A nanobody and its mutants against a DUF86 domain-containing protein

We start with a nanobody of 119 residues that rests its CDR2 and CDR3 loops against a mostly helical face of its target, a DUF86 domain-containing protein from Pseudomonadota. Every structure here is computed, and every change in binding is a prediction rather than a measurement.

The starting nanobody is: EVQLVESGGGLVQAGGSLRLFCAASGFAVRDSNVAWLRQAPGKRREWVALIQGGVETVYAKSVKDRFTISRDNAKNTVSLQMNSLKPEDTAIYFCAKLQGYISISNASWGQGTQVTVSS

The target is: MKTSKKNLRTPDYLRHILDAIQQIEAYTSSMDYPAFQESRLILDAVVRNIEIIGEAARNISENDPAFTEQHANIPWEAMYAMRNRLAHGYFAVDARTVWQTIQDDLPELKGQISGVMKAD

Predicted structure:
């Protein structure tokens, strides 16, 4: 269990979330929905970064519950559930819902996570 | 037109139970991401439970093992069974249909139903 290279803390996981969001933005910023829907490679890359977001949210929740209680407006548990839904639905990935998440949900989350990191 | 109407709220003693209902029209609950949120006086709206299209259910830590979200596809409703209620569960409870997986900012909302838990 103690095989991690370092004991990661909440700021490290918050950075992982931001980096993953930025990576998704980089992959998709020049696309529209039809192009996104047609690109299995981009969809898979997006899903991988969503897995990073969900795992980081779970790690914060497990290792620092006081922090997640203080910032309950951020949907920590739903972020992990999103990861689980996409990982387990191999024939049922809904590209439209993933696209909607990229366009609306992730920019909002990015602002929320950035704000928490700046505000001590 | 997407509409959600909450019902089932009321006054209950601590330790008691209530069942909330969310009647949906304009979309199918079986394929949708539907959440319950609550807002206590003077507090921000907070996450309570989510049922994602398919099988995933998610709960806030404060209600886990006491609340159960479920859906009835035939009646096109989502419900929230609330057991072992505490005074801190007092709030207006809202049902929301999400557009993506996690954000409520562009969700469709109901009007809310009041739950009051007396000690």
């Amino acid at each position: 269990m103690k095989t991690s290279k370092k004991n990661l803390r909440t700021p490290d996981y918050l950075r992982h979330i931001l980096d993953a969001i930025q990576q998704i933005e980089a992959y998709t910023s020049s696309m529209d929905y039809p192009a996104f829907q047609e690109s299995r490679l981009i969809l898979d890359a997006v899903v991988r970064n969503i897995e990073i977001i969900g795992e980081a949210a779970r790690n914060i929740s497990e290792n620092d519950p006081a922090f997640t209680e203080q910032h309950a407006n951020i949907p920590w548990e739903a972020m992990y559930a999103m990861r689980n839904r996409l990982a387990h639905g191999y024939f049922a990935v809904d590209a439209r819902t993933v696209w909607q998440t990229i366009q609306d949900d992730l920019p909002e989350l990015k602002g929320q996570i950035s704000g928490v990191m700046k505000a001590d | 037109e997407v509409q959600l109407v909450e019902s089932g709220g009321g006054l209950v003693q601590a330790g008691g139970s209530l069942r909330l209902f969310c009647a949906a029209s304009g979309f199918a609950v079986r394929d949708s991401n539907v959440a319950w949120l609550r807002q206590a006086p003077g507090k921000r709206r907070e996450w309570v439970a989510l049922i994602q299209g398919g099988v995933e259910t998610v709960y806030a830590k404060s209600v886990k093992d006491r609340f159960t979200i479920s859906r009835d596809n035939a009646k096109n409703t989502v419900s929230l069974q609330m057991n072992s209620l505490k005074p801190e569960d007092t709030a207006i409870y809202f049902c929301a249909k999400l557009q993506g997986y996690i954000s409520i900012s562009n969700a469709s909302w109901g009007q809310g139903t009041q739950v009051t838990v007396s000690s």

Numbering runs sequentially along each chain, without an antibody scheme. In CDR2, the binder's Q52, E56 and V58 lie against a patch formed by target E77, A81 and R85. In CDR3, Y101 and I102 both touch target M82 and make backbone hydrogen bonds to target D105, while S103, S105 and N106 hydrogen-bond to the target's acidic D104, D105 and E108. Each mutant is built on, and compared with, the best design so far, which we call the working design.

The first mutant is N33D, in CDR1, where the asparagine only grazes target T97. It is predicted to weaken binding, so we stay with the start. The aspartate does form a salt bridge with target R85, and the contacts don't explain the loss. Perhaps taking water away from the charge costs more than the pairing returns.

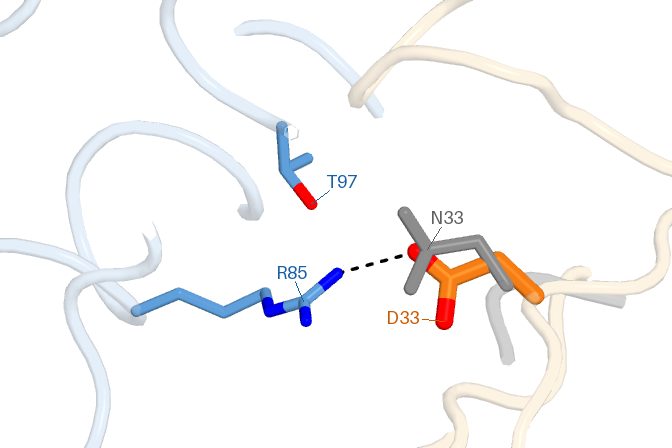
N33D beside target R85 and T97, with the old side chain in gray, the new one in orange and target residues in blue. The close-ups each come from a single predicted structure, whose polar contacts are dashed; the text follows the consensus of the predictions, so the two can differ.

Next comes Y101N, in CDR3. The tyrosine lies against target M82, L86, T97 and V98, with backbone hydrogen bonds to target T101 and D105. This mutation is predicted to strengthen binding, and it enters the working design. Asparagine gives up the ring's packing, keeps the backbone bond to D105 and hydrogen-bonds to T101. The binder's framework also gains contacts, through E46, W47 and K61. A smaller residue may let the whole nanobody settle more comfortably.

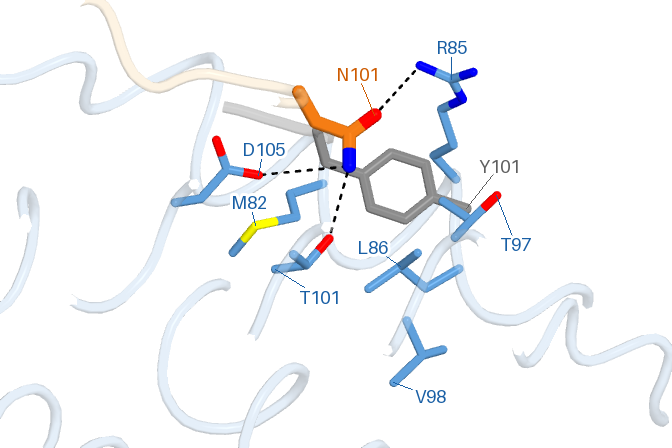
Y101N among target residues including M82, L86, T101 and D105.

Now we combine V58T, N101Y and I104E. Beforehand, V58 touches target E77, A78 and A81, N101 bonds to target T101 and D105, and I104 has a backbone hydrogen bond to target E108. Predicted binding weakens sharply, and we keep none of these. Threonine loses the contact with A78, tyrosine returns to its broad patch, and glutamate puts a negative charge near E108. Undoing the previous gain probably contributes, but this mutant cannot apportion the loss.

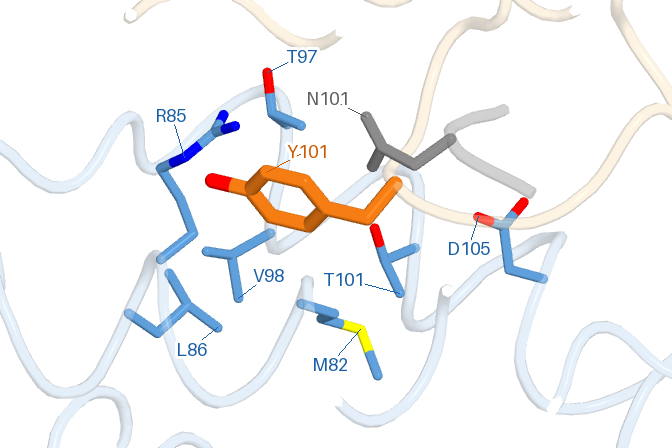
N101Y with target residues including M82, R85, L86 and T101.

L50Q changes a CDR2 leucine that just brushes target A78. Predicted binding is about the same, and leucine stays. The glutamine finds no lasting partner on the target, which suggests that neither side chain contributes much here.

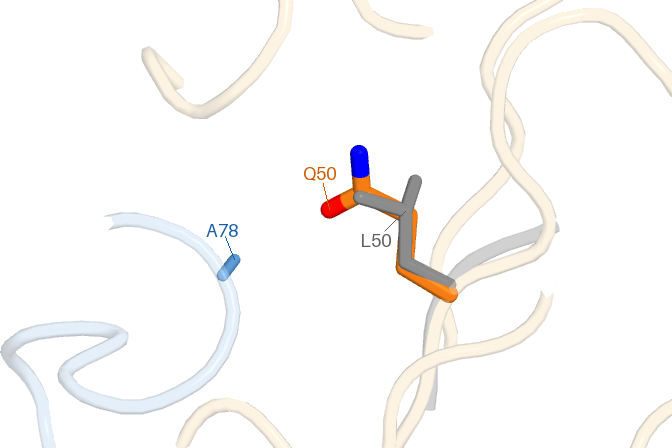
L50Q next to target A78.

Here is I104E by itself, at the residue whose backbone bonds to target E108. The prediction hardly moves, so we retain isoleucine. The glutamate again sits near the like charge of E108, although added contacts from binder N101, I102 and S105 may compensate. On its own, then, I104E does not account for the triple mutant's large loss.

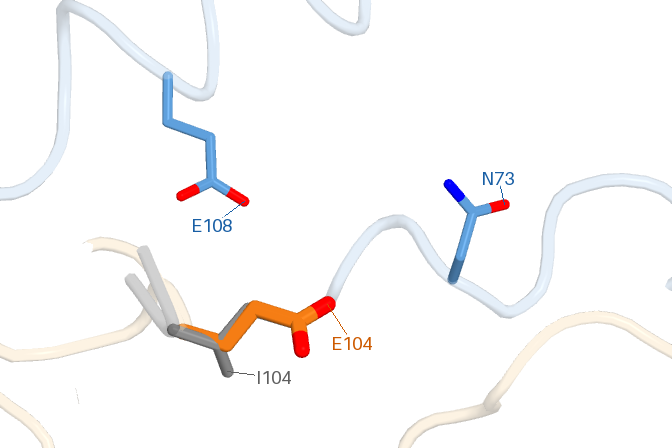
I104E with target N73 and E108.

G100A adds a methyl group to a CDR3 glycine in faint contact with target Q100, D104 and D105. It leaves predicted binding essentially unchanged and is not adopted. Alanine rests against D104, while binder I104 loses its backbone bond to target E108, so the effects may cancel.

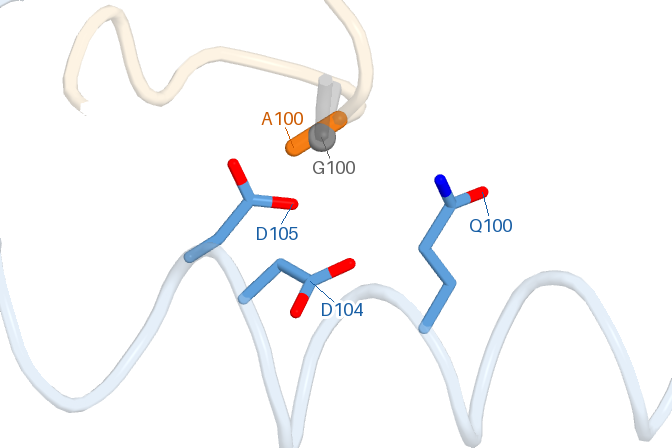
G100A beside target Q100, D104 and D105.

With Y59R, we replace a CDR2 tyrosine that only skims target E77. No real change in binding is predicted, and the working design stands. Arginine scarcely reaches E77 either, so the opposite charges probably never come close enough to matter.

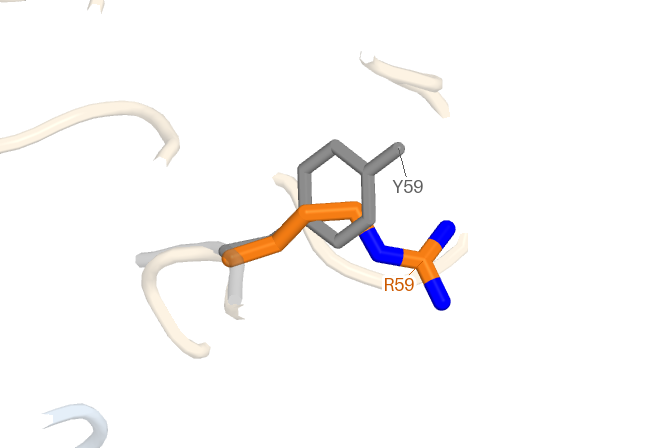
Y59R, with no target residue near enough to be drawn.

Also in CDR2 is Q52W, where the glutamine leans on target R85. Tryptophan is predicted to strengthen binding, and we carry it forward alongside Y101N. It spreads over target A81, M82 and R85. Meanwhile binder E56 gains a salt bridge to R85, and binder N101 comes against M82. The likely reason is that a broad ring suits the nonpolar surface offered by alanine, methionine and the stem of arginine.

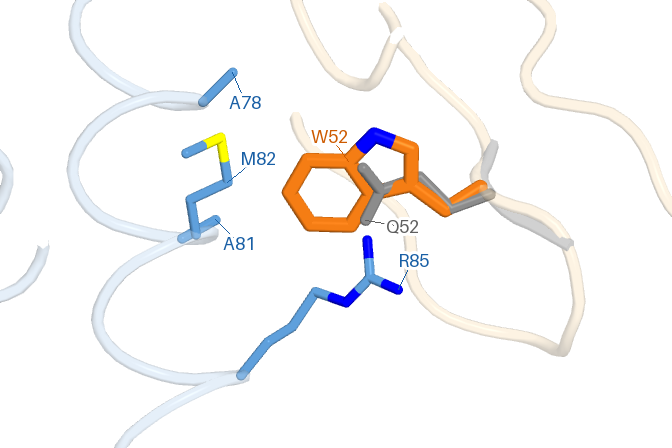
Q52W with target A78, A81, M82 and R85.

The next mutant joins W52Y, N101F and I102F. W52 covers the patch just described, N101 touches target M82 and bonds to target R85, T101 and D105, and I102 sits against target P75, A78, M82 and D105. Together they leave predicted binding about level, and none is kept. Tyrosine at 52 retains only R85. On the other hand, F101 meets target M82, R85, L86 and T97, and F102 extends its position's reach to target M79 and L109. Gains in one loop may be offsetting losses in the other.

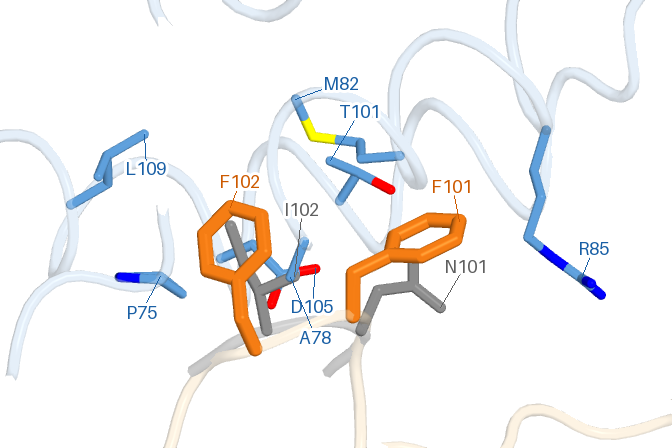
I102F and N101F among target residues including P75, M82, R85 and L109.

G100Y puts a ring on the glycine that lies at the edge of target D104 and D105. Binding is predicted to weaken, so glycine remains. The tyrosine presses against D104, and binder S103 loses its hydrogen bond to that residue's backbone. Since alanine is tolerated, the ring may simply be too bulky for this part of the loop.

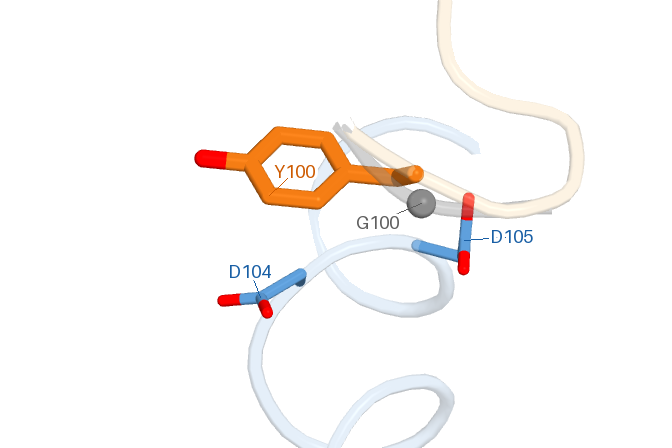
G100Y beside target D104 and D105.

G100N tries a polar amide at the same glycine, still only lightly touching target D104 and D105. This time predicted binding holds steady, and the working design is unchanged. Asparagine contacts both aspartates, and binder S103 loses the same hydrogen bond. That lost bond is therefore unlikely to explain the tyrosine result by itself, and size looks the better explanation.

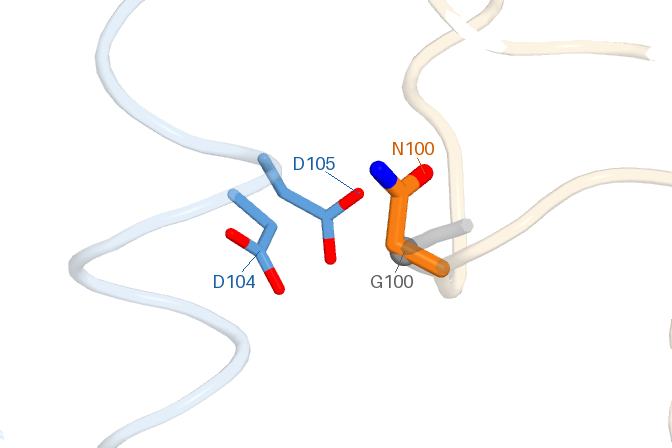
G100N beside target D104 and D105.

I104L rearranges the branching of the residue with the backbone bond to target E108. The predicted effect is negligible, and we keep isoleucine. Leucine makes the same bond, as we might expect of a main-chain interaction.

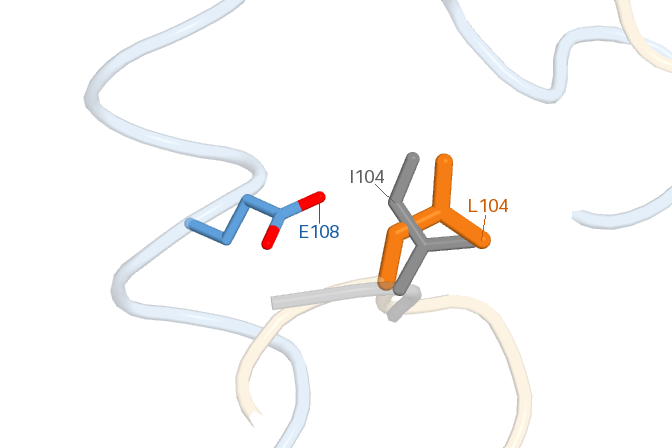
I104L near target E108.

We return to Y59R, now with W52 in place and the tyrosine still barely reaching target E77. Predicted binding neither strengthens nor weakens appreciably, so tyrosine stays. Arginine remains on the margin. Some contacts disappear elsewhere, including the salt bridge from binder E56 to target R85, which suggests that this bridge is dispensable.

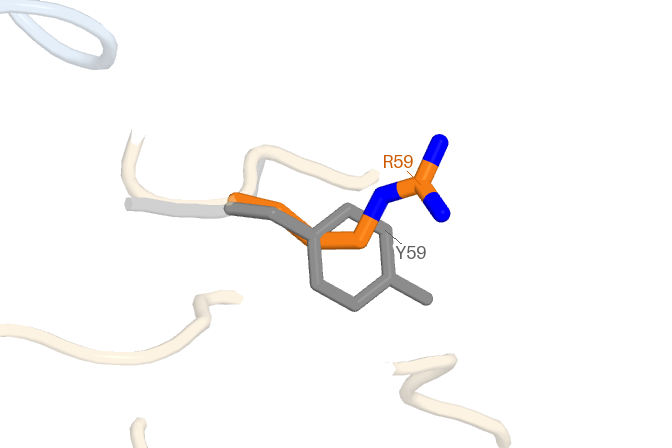
Y59R, shown without target residues because none lies close enough.

S103H alters a well-connected serine, which touches target D105 and E108 and hydrogen-bonds to both, as well as to the backbone of target D104. Binding is predicted to stay much the same, and the mutation is left behind. Histidine keeps the backbone bond to D105, reaches target L109 and hydrogen-bonds to target Q112. However, the serine's other bonds go, as do the backbone bonds from binder I104 and S105 to E108. It looks like an even trade.

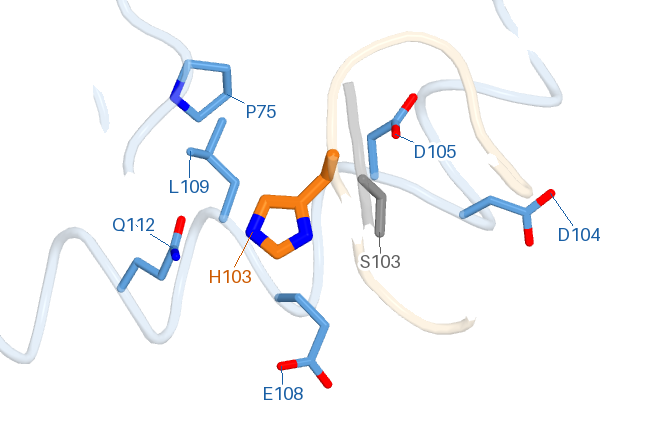
S103H with target residues including D105, E108, L109 and Q112.

I104V shortens the isoleucine whose main chain bonds to target E108. This makes little difference to predicted binding, and the working design stays as it is. Valine preserves the bond. With glutamate, leucine and valine all tolerated, the side chain here seems to matter little.

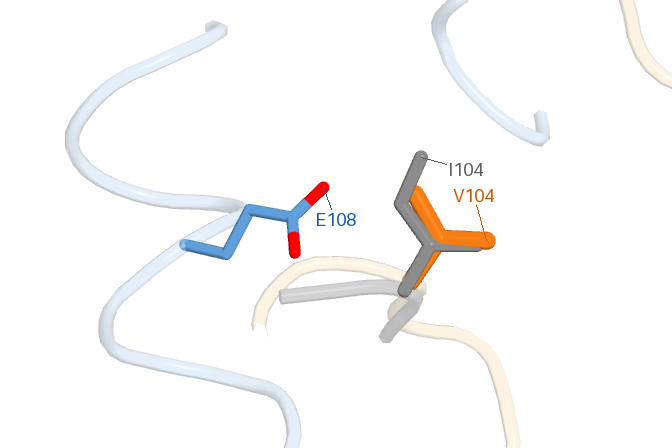
I104V near target E108.

Now take V55G, N101I and I102F together. V55 has no stable contact with the target. N101 touches target M82 and bonds to target R85, T101 and D105, while I102 lies against target P75, A78, M82 and D105. The combination is predicted to strengthen binding and becomes the working design. I101 nestles against M82 and T101, F102 adds target M79 and L109, and both keep their backbone bonds to D105. G55 stays clear of the target. Fuller hydrophobic packing is a plausible reason, but glycine could also reshape CDR2, and no single mutation can take the credit.

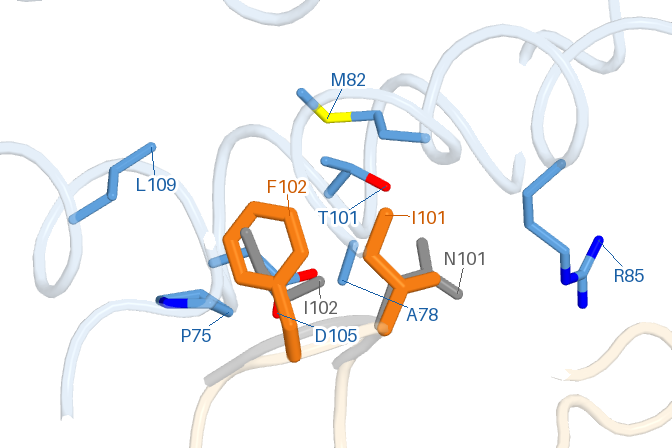
I102F and N101I among target residues including M82, T101, D105 and L109.

Another mutant brings together N33Y, W52M and F102V. N33 grazes target R85, W52 rests on target A81 and R85, and F102 spans target P75, A78, M79, M82, D105 and L109. The prediction is weaker binding, and we set it aside. Tyrosine gains a hydrogen bond to R85, but methionine holds only A81 and valine falls short of L109. Losing the rings at 52 and 102 may be the cost, though the change at 33 could contribute too.

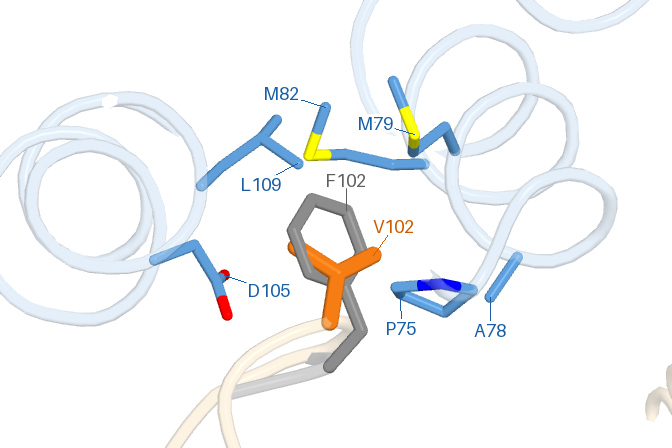
F102V with target P75, A78, M79, M82, D105 and L109.

The best design overall therefore carries Q52W, V55G, Y101I and I102F relative to the start. It is predicted to bind far more strongly than the start, and its interface is modelled with confidence.

Its sequence is: EVQLVESGGGLVQAGGSLRLFCAASGFAVRDSNVAWLRQAPGKRREWVALIWGGGETVYAKSVKDRFTISRDNAKNTVSLQMNSLKPEDTAIYFCAKLQGIFSISNASWGQGTQVTVSS

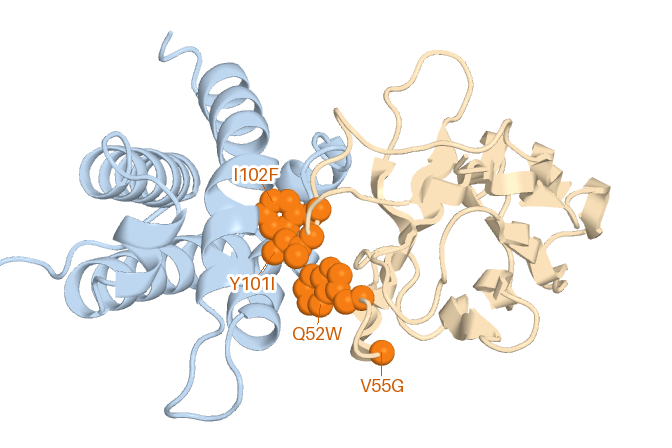
The whole final complex, with the target in pale blue, the binder in pale orange and the side chains that differ from the start as orange spheres.

So what does this target want from a binder? The predictions favor nonpolar cover for the surface around target M82. That means tryptophan at binder position 52, over target A81 and R85, and a medium-sized residue at 101. Asparagine there beats tyrosine directly, while isoleucine appears in the best combination, with glycine at 55 and a phenylalanine at 102 that stretches from target P75 to L109.

Around that core, the favored design keeps a network of hydrogen bonds from binder residues 101 to 105 to target D105 and E108, largely through the backbone and helped by serines at 103 and 105. Binder V58 sits on target E77 and A78, and the framework joins in, with R44, E46 and W47 along target Q70 to P75, and K61 at target S61 and E77.

Binder positions 50, 59 and 104 tolerate the single mutations tried but gain nothing from them. The predictions argue against tyrosine at 100 or 101 and aspartate at 33, and, less directly, against giving up the rings at 52 and 102 together. Above all, they favor side chains that fit their place, since an extra contact or a new salt bridge does not reliably strengthen predicted binding.